Reshaping a minibinder for a CopG family protein

The starting design was a helical minibinder of 74 residues that rested its first, second and fourth helices against a ribbon-helix-helix protein of the CopG family. All structures and binding outcomes here were predicted, and none was checked by experiment.

Target sequence: MTIINFKVDEEKKKKIEKITKIKGYKSVSDFIRKIIEKEMDLQNKIDDFLEKNPPLDRKKINIPDYIPDGKYLGISRNSIVAIGNSAQEVASILAEKFPDSASGILHKGHDSEKIDFMFSIFSLDDSKWYHQPLNYL

Starting binder: SRRRPALVVTAVEIISQMGPGLSPEERRAIREALSQKMPPEEVDEILAFGEELRENPAPSPEEQYQAIARFALE

Predicted complex (target, then binder):
């Protein structure tokens, strides 16, 4: 068991004590502990989510040489999960198989350093597709 | 917390990376598509947050993803 210490000015101290009393906490320490526990619980959810849904990283995506240039590759969890002859074909597959996952589309041999998000936010029947590279990948 | 956090993350990522910003036509199209999958209030929050991140990006990709995931799970 360890102690974490921090300082607050007198005005903040008085405000913290007032909030503690109004909200019915047993002590300032108990109030602060509850706030920290709530934040730690949220951070644990974020960490778990990002482990299951890692950010796209172009360097982790292995694109086999046998795939012809001009193919569209559906990417999920840094892996190729769909191959097609058009972005719309691949977007349809991603929407069906991975409707709630972060995913992207890569056009092999064309701006190979970028992953374009072609996402099924729009209807596939007559949708306008957004083509936006992920510049921070 | 939201029901479809992965969809929220993807939508925010797309909006935050739209070049000079969303044209009125683009904004309307995204709003219409997302409204078929989630409540209009949530769609407005997603649009606002994505546009904010486009204007004021996080200092690093890791911080960007942390902020987006927090938004989706909060």
């Amino acid at each position: 068991m360890t102690i974490i210490n921090f300082k607050v000015d007198e005005e903040k101290k008085k405000k913290i004590e007032k909030i503690t009393k109004i909200k019915g906490y047993k002590s300032v320490s108990d109030f602060i502990r509850k706030i920290i526990e709530k934040e730690m619980d949220l951070q644990n959810k974020i960490d778990d989510f990002l482990e299951k849904n890692p950010p796209l990283d172009r360097k982790k995506i292995n694109i086999p040489d046998y795939i012809p240039d001009g193919k569209y590759l559906g990417i999920s969890r840094n892996s190729i999960v769909a191959i097609g002859n058009s972005a719309q074909e691949v977007a349809s597959i991603l929407a069906e198989k991975f409707p709630d996952s972060a995913s992207g589309i890569l056009h092999k041999g064309h701006d190979s350093e970028k992953i374009d998000f072609m996402f099924s936010i729009f209807s596939l029947d007559d949708s306008k597709w957004y083509h936006q590279p992920l510049n921070y990948l | 917390s939201r029901r479809r956090p992965a969809l929220v993350v993807t939508a925010v990522e797309i909006i935050s990376q739209m070049g000079p910003g969303l044209s009125p036509e683009e904004r309307r199209a995204i709003r219409e598509a997302l409204s078929q999958k989630m409540p209009p209030e949530e769609v407005d929050e997603i649009l606002a947050f994505g546009e904010e991140l486009r204007e004021n990006p996080a200092p690093s990709p890791e911080e960007q993803y942390q902020a987006i995931a927090r938004f989706a799970l909060e």

The binder's fourth helix lay along a hydrophobic strip formed by target Leu42, Ile46, Phe49 and Leu50. Its first helix shared Phe49 and reached target Phe117 and Phe119, while its second covered target Ile121, Phe122 and Tyr130. Each variant was built on, and compared with, the best design so far, called the template.

The first variant put methionine in place of Pro5 and phenylalanine in place of Leu73. Both original residues touched target Phe49, and the leucine also met Lys45 and Ile46. The variant ranked far lower. No reliable bound arrangement emerged, perhaps because one or both larger side chains crowded Phe49.

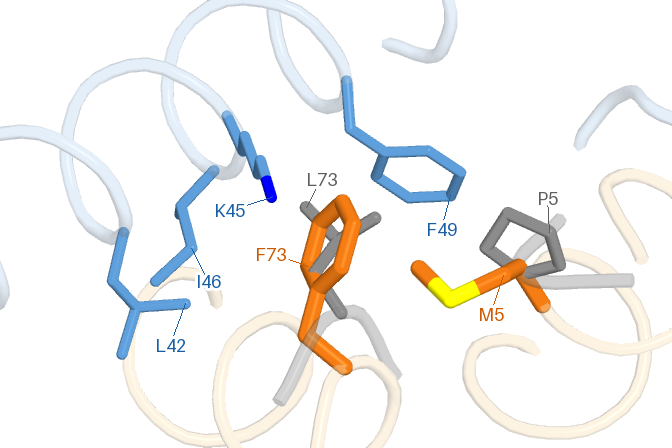
Methionine for Pro5 and phenylalanine for Leu73 near target Ile46 and Phe49, with old side chains gray, new ones orange and target residues blue. Each close-up shows one of several predicted models, with close polar atoms joined by dashes; the discussion ignores those that don't recur across predictions.

Next came phenylalanine in place of Ile30, which touched target Phe122 and Tyr130, and arginine in place of Leu73 on the hydrophobic strip. This pair was far less likely to bind, by the model, and could not be placed with confidence. Both variants so far had removed Leu73, suggesting that it mattered, though neither changed it alone.

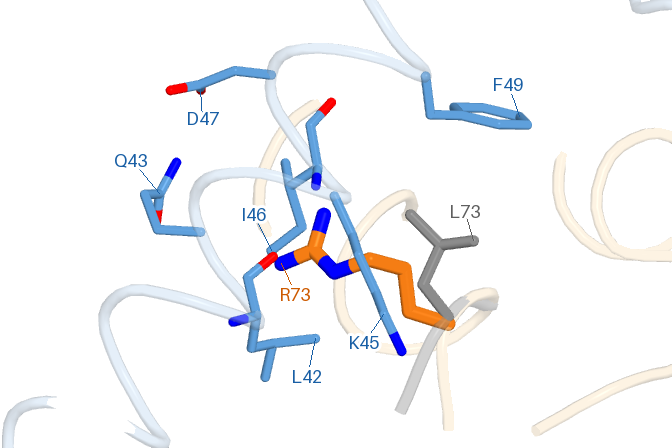
Arginine for Leu73, overlaid on the earlier pose beside target Lys45, Ile46 and Phe49.

Isoleucine in place of Ala69, which rested on target Leu50, left the ranking about level. It reached target Ile46 and Phe49 too, but binder Leu73 lost Phe49, possibly cancelling the gain.

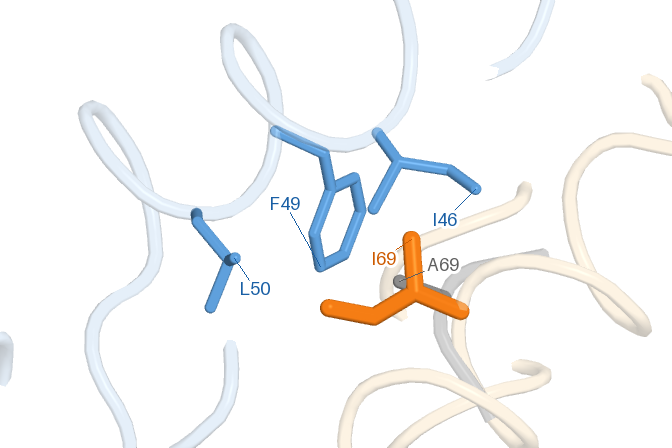
Isoleucine for Ala69 beside target Ile46, Phe49 and Leu50.

Asparagine in place of Thr10, which sat against target Phe119, was paired with glutamine in place of Ala29, which grazed target Phe122 and Tyr130. The prediction hardly moved, and the starting design remained the template. Asn10 only brushed the target around Ser103 and Met118, and Gln29 found no lasting partner.

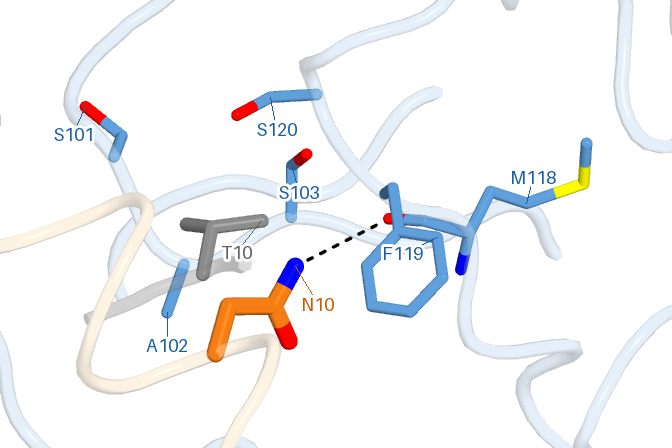
Asparagine for Thr10 near target Ser103, Met118 and Phe119.

Glutamine then went in place of Glu13, which hydrogen-bonded to target Tyr136, and arginine in place of Met18, which touched target Tyr130. The variant was predicted to bind more tightly and became the template. Neither new residue held a steady contact, so the benefit may have been indirect. The binder shifted, and its Tyr65 gained target Leu50, Pro54 and a hydrogen bond to the Asn53 backbone.

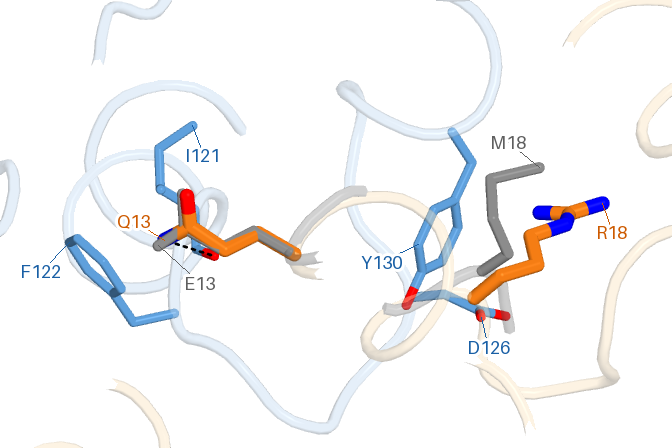
Glutamine for Glu13 and arginine for Met18, with the old binder overlaid on the new pose and target Phe122 and Tyr130 drawn.

Methionine in place of Glu25, which had no regular target partner, ranked about the same and was dropped. The methionine found no partner either, and a new salt bridge from binder Glu32 to target Lys128 brought no evident advantage.

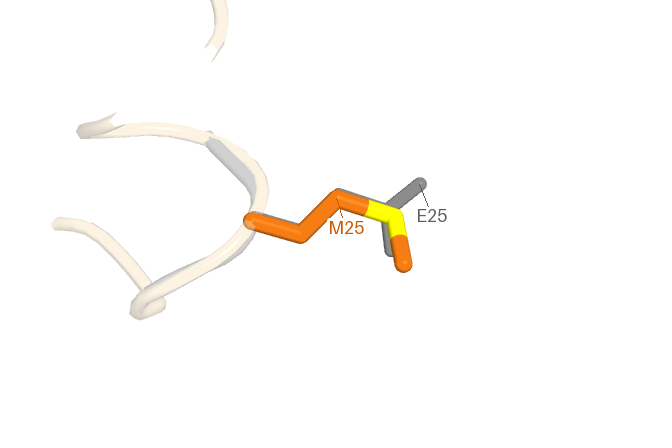
Methionine for Glu25, with no target residue near enough to draw.

Another variant had asparagine in place of Arg4, now just skimming target Pro99, and tyrosine in place of Gln17, now without a stable contact. It came out even in the prediction, leaving the template unchanged. Tyr17 lay against target Tyr136, while Asn4 scarcely reached target Asp100.

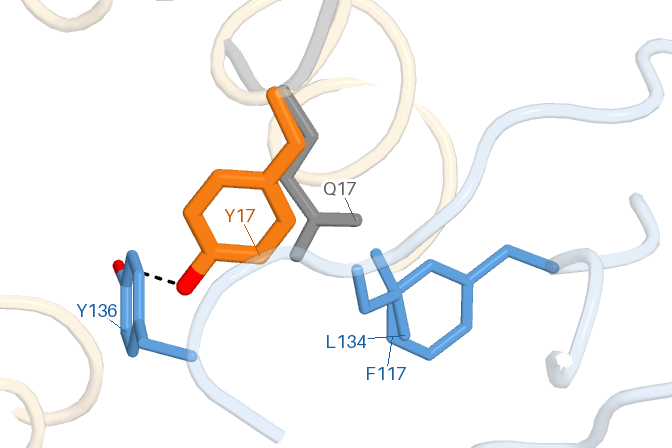
Tyrosine for Gln17 near target Phe117, Leu134 and Tyr136.

Tyrosine in place of the unengaged Glu25 came with alanine in place of Arg70, which formed a salt bridge with target Glu39, hydrogen-bonded to Gln43 and lay across Leu42 and Ile46. The pair was expected to hurt binding. Tyr25 stayed unengaged, and Ala70 only grazed Ile46. Losing arginine was the likelier cause, since its charged tip and long aliphatic stem suited an acid bordering a hydrophobic patch.

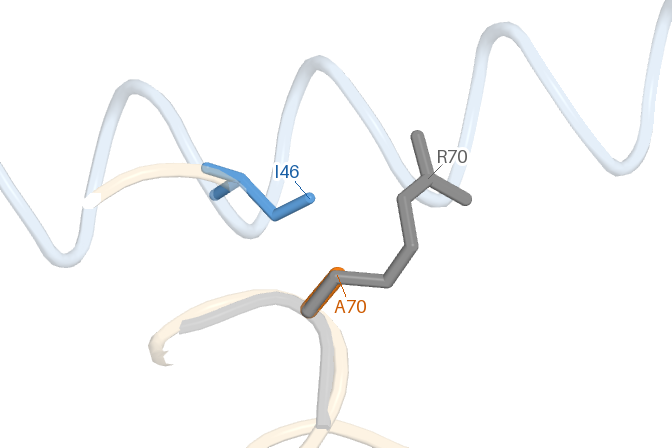
Alanine for Arg70 beside target Ile46.

Asparagine in place of Thr10 returned, this time with alanine in place of Ile14. In this template the threonine lightly touched target Ala102 and Ser103, and the isoleucine met target Pro133. The variant ranked higher, and both substitutions were kept. Asn10 settled against target Ala102, Phe117 and Met118 and hydrogen-bonded to the backbones of Ser103 and Met118, while Ala14 touched target Phe119. An amide can both donate and accept hydrogen bonds, which suits exposed backbone. Since asparagine had brought no gain earlier, it may have needed the smaller neighbour or the altered template.

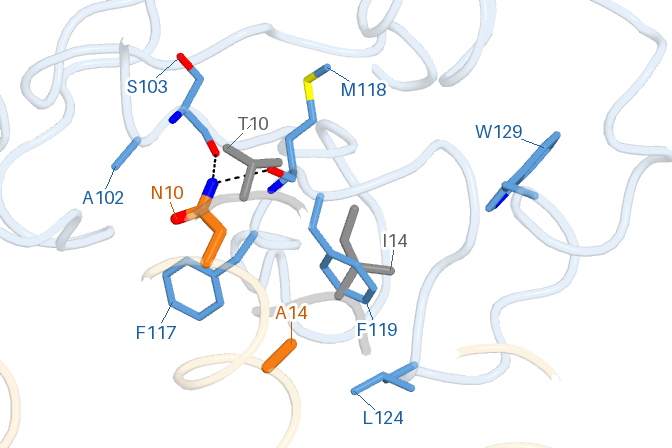
Asparagine for Thr10 and alanine for Ile14 among target Ser103, Phe117, Met118 and Phe119.

Serine in place of Val9, which leaned on target Phe49, and glutamate in place of the backbone-bonding Asn10 gave a variant predicted to bind more weakly. Ser9 still met Phe49, and Glu10 touched target Ala102 and Phe119 without the backbone bonds. Losing the amide could explain this, as could serine's poorer match to an aromatic ring.

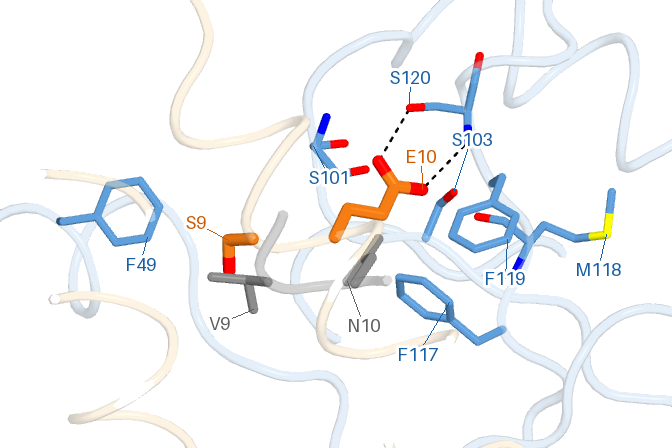
Serine for Val9 and glutamate for Asn10 near target Phe49, Ser103 and Phe119.

Leucine was then tried in place of Asn10 at the same site, with tryptophan in place of Ile30, which by now lacked a steady contact. The variant came out far behind in the prediction. Trp30 reached target Phe119, but Leu10 made only glancing contacts, and binder Tyr65 lost target Leu50, Asn53 and Pro54. Leucine's side chain cannot hydrogen-bond, and the bulky tryptophan may also have displaced the binder.

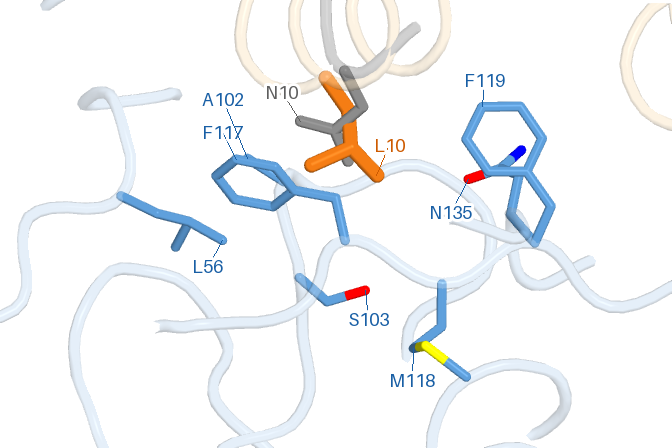
Leucine for Asn10 near target Leu56, Ser103, Phe117 and Met118.

Isoleucine in place of Gln13, which touched target Phe117, accompanied arginine in place of Tyr65, which lay against target Leu50, Pro54 and Pro55 and bonded to Asn53. This variant ranked lower. Ile13 had no consistent contact, and Arg65 kept only Pro55. A flexible, charged chain probably fitted the proline loop less well than a flat ring, though either substitution could have contributed.

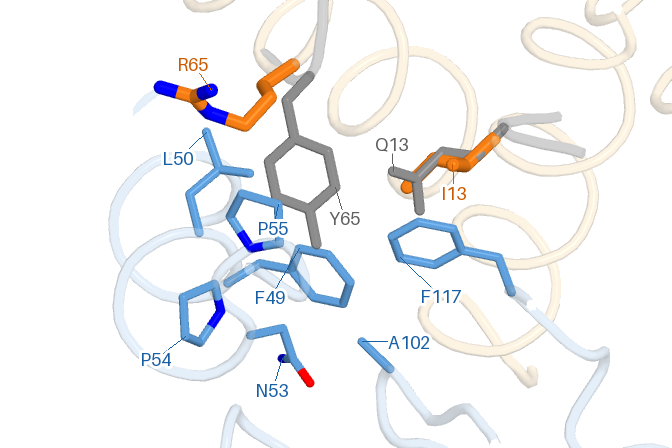
Arginine for Tyr65 and isoleucine for Gln13 with target Asn53, Pro54, Pro55 and Phe117.

Tyrosine in place of Asn10, the partner of target Ser103 and Met118, was tested alone. The variant was less likely to bind, by the model. The ring met target Leu56 and Ile121 instead, and the backbone bonds disappeared. This was the most direct evidence that a compact amide suited the site.

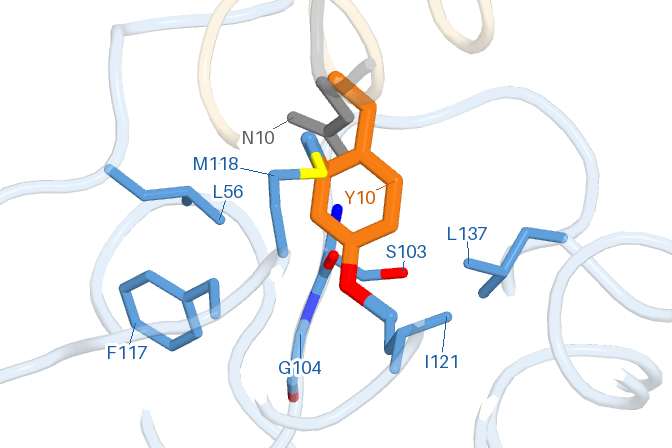
Tyrosine for Asn10 near target Leu56, Ser103, Met118 and Ile121.

Valine in place of Pro5, on target Phe49, was combined with arginine in place of Glu26, which then had no firm contact. The pair came out behind in the prediction. Val5 retained Phe49, and Arg26 touched target Asn135 and bonded to the backbones of Leu134 and Leu137. These contacts did not explain the decline, although the binder shifted and its Leu73 lost Phe49.

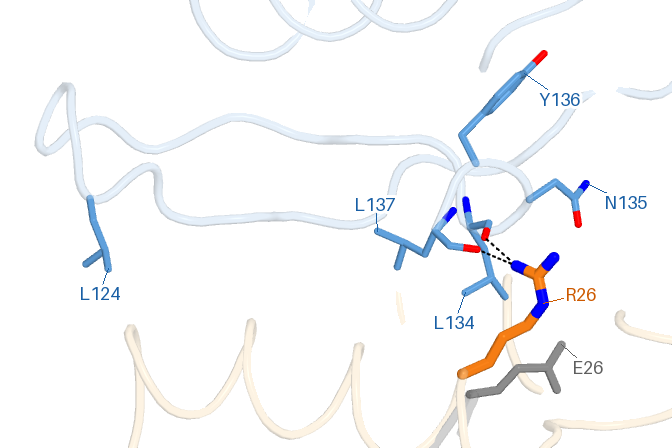
Arginine for Glu26 near target Leu134, Asn135 and Leu137.

Valine went in place of Ala69, which now touched target Phe49. The variant was predicted to bind more tightly and became the template. Val69 spanned target Ile46, Phe49 and Leu50, and as the binder shifted, its Asn10 gained a hydrogen bond to target Ser120. Isoleucine had reached the same hydrophobic residues without benefit. The smaller valine may have filled the space with less crowding, but the templates also differed.

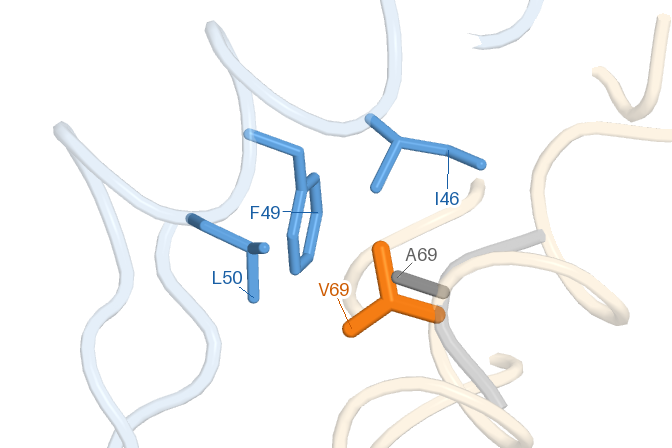
Valine for Ala69 beside target Ile46, Phe49 and Leu50.

Glutamine in place of Arg18, which had no settled partner, was joined by glutamate in place of Tyr65, which covered target Leu50 and the proline loop. The variant ranked far lower. Gln18 brushed target Asn135, and Glu65 held only target Pro55. As with arginine there, trading the ring and its backbone bond for a charge seemed the likelier cause.

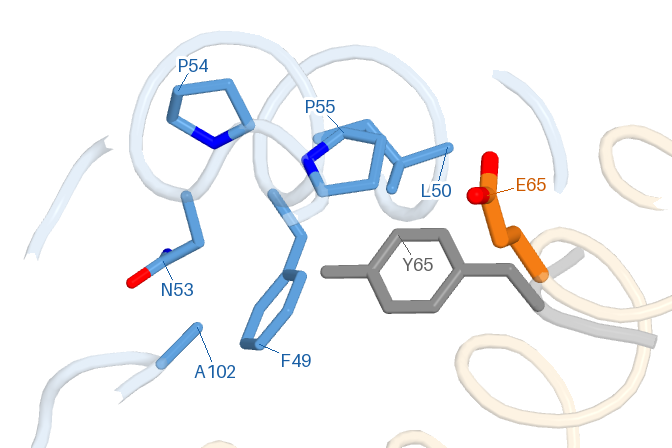
Glutamate for Tyr65 near target Leu50, Asn53, Pro54 and Pro55.

The best design was therefore the Val69 variant, which also carried Asn10, Gln13, Ala14 and Arg18. It ranked far higher than the starting design, and its interface was predicted with confidence.

Final binder: SRRRPALVVNAVQAISQRGPGLSPEERRAIREALSQKMPPEEVDEILAFGEELRENPAPSPEEQYQAIVRFALE

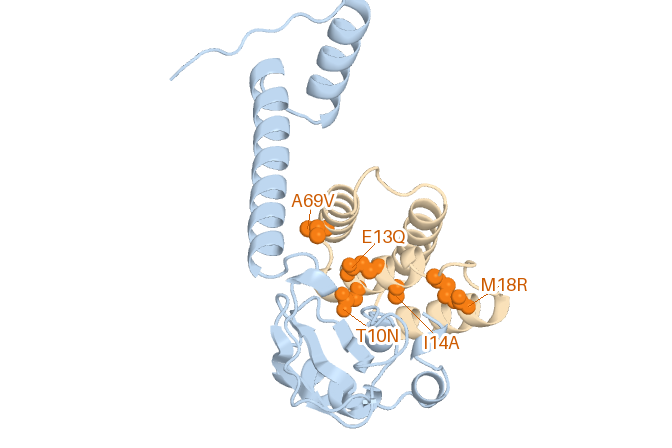
The final complex, with the target pale blue, the binder pale orange and the substituted side chains as orange spheres.

Against this target, the predictions favored hydrophobic cover for the strip around Ile46, Phe49 and Leu50, supplied by binder Pro5, Val9, Leu73 and a modest branched side chain at position 69. At the strip's ends, they favored binder Arg70 paired with target Glu39, and binder Tyr65 against the proline loop. Near target Ser103 and Phe117, they preferred asparagine at binder position 10, bonded to backbone, in combination with a small residue at 14.

They disfavored variants that put a charge at binder position 65, trimmed Arg70, replaced Leu73, or exchanged Asn10 for an acidic, aliphatic or aromatic side chain, although most of that evidence came from paired substitutions. Extra contacts alone were a poor guide, since several variants gained them and ranked no higher.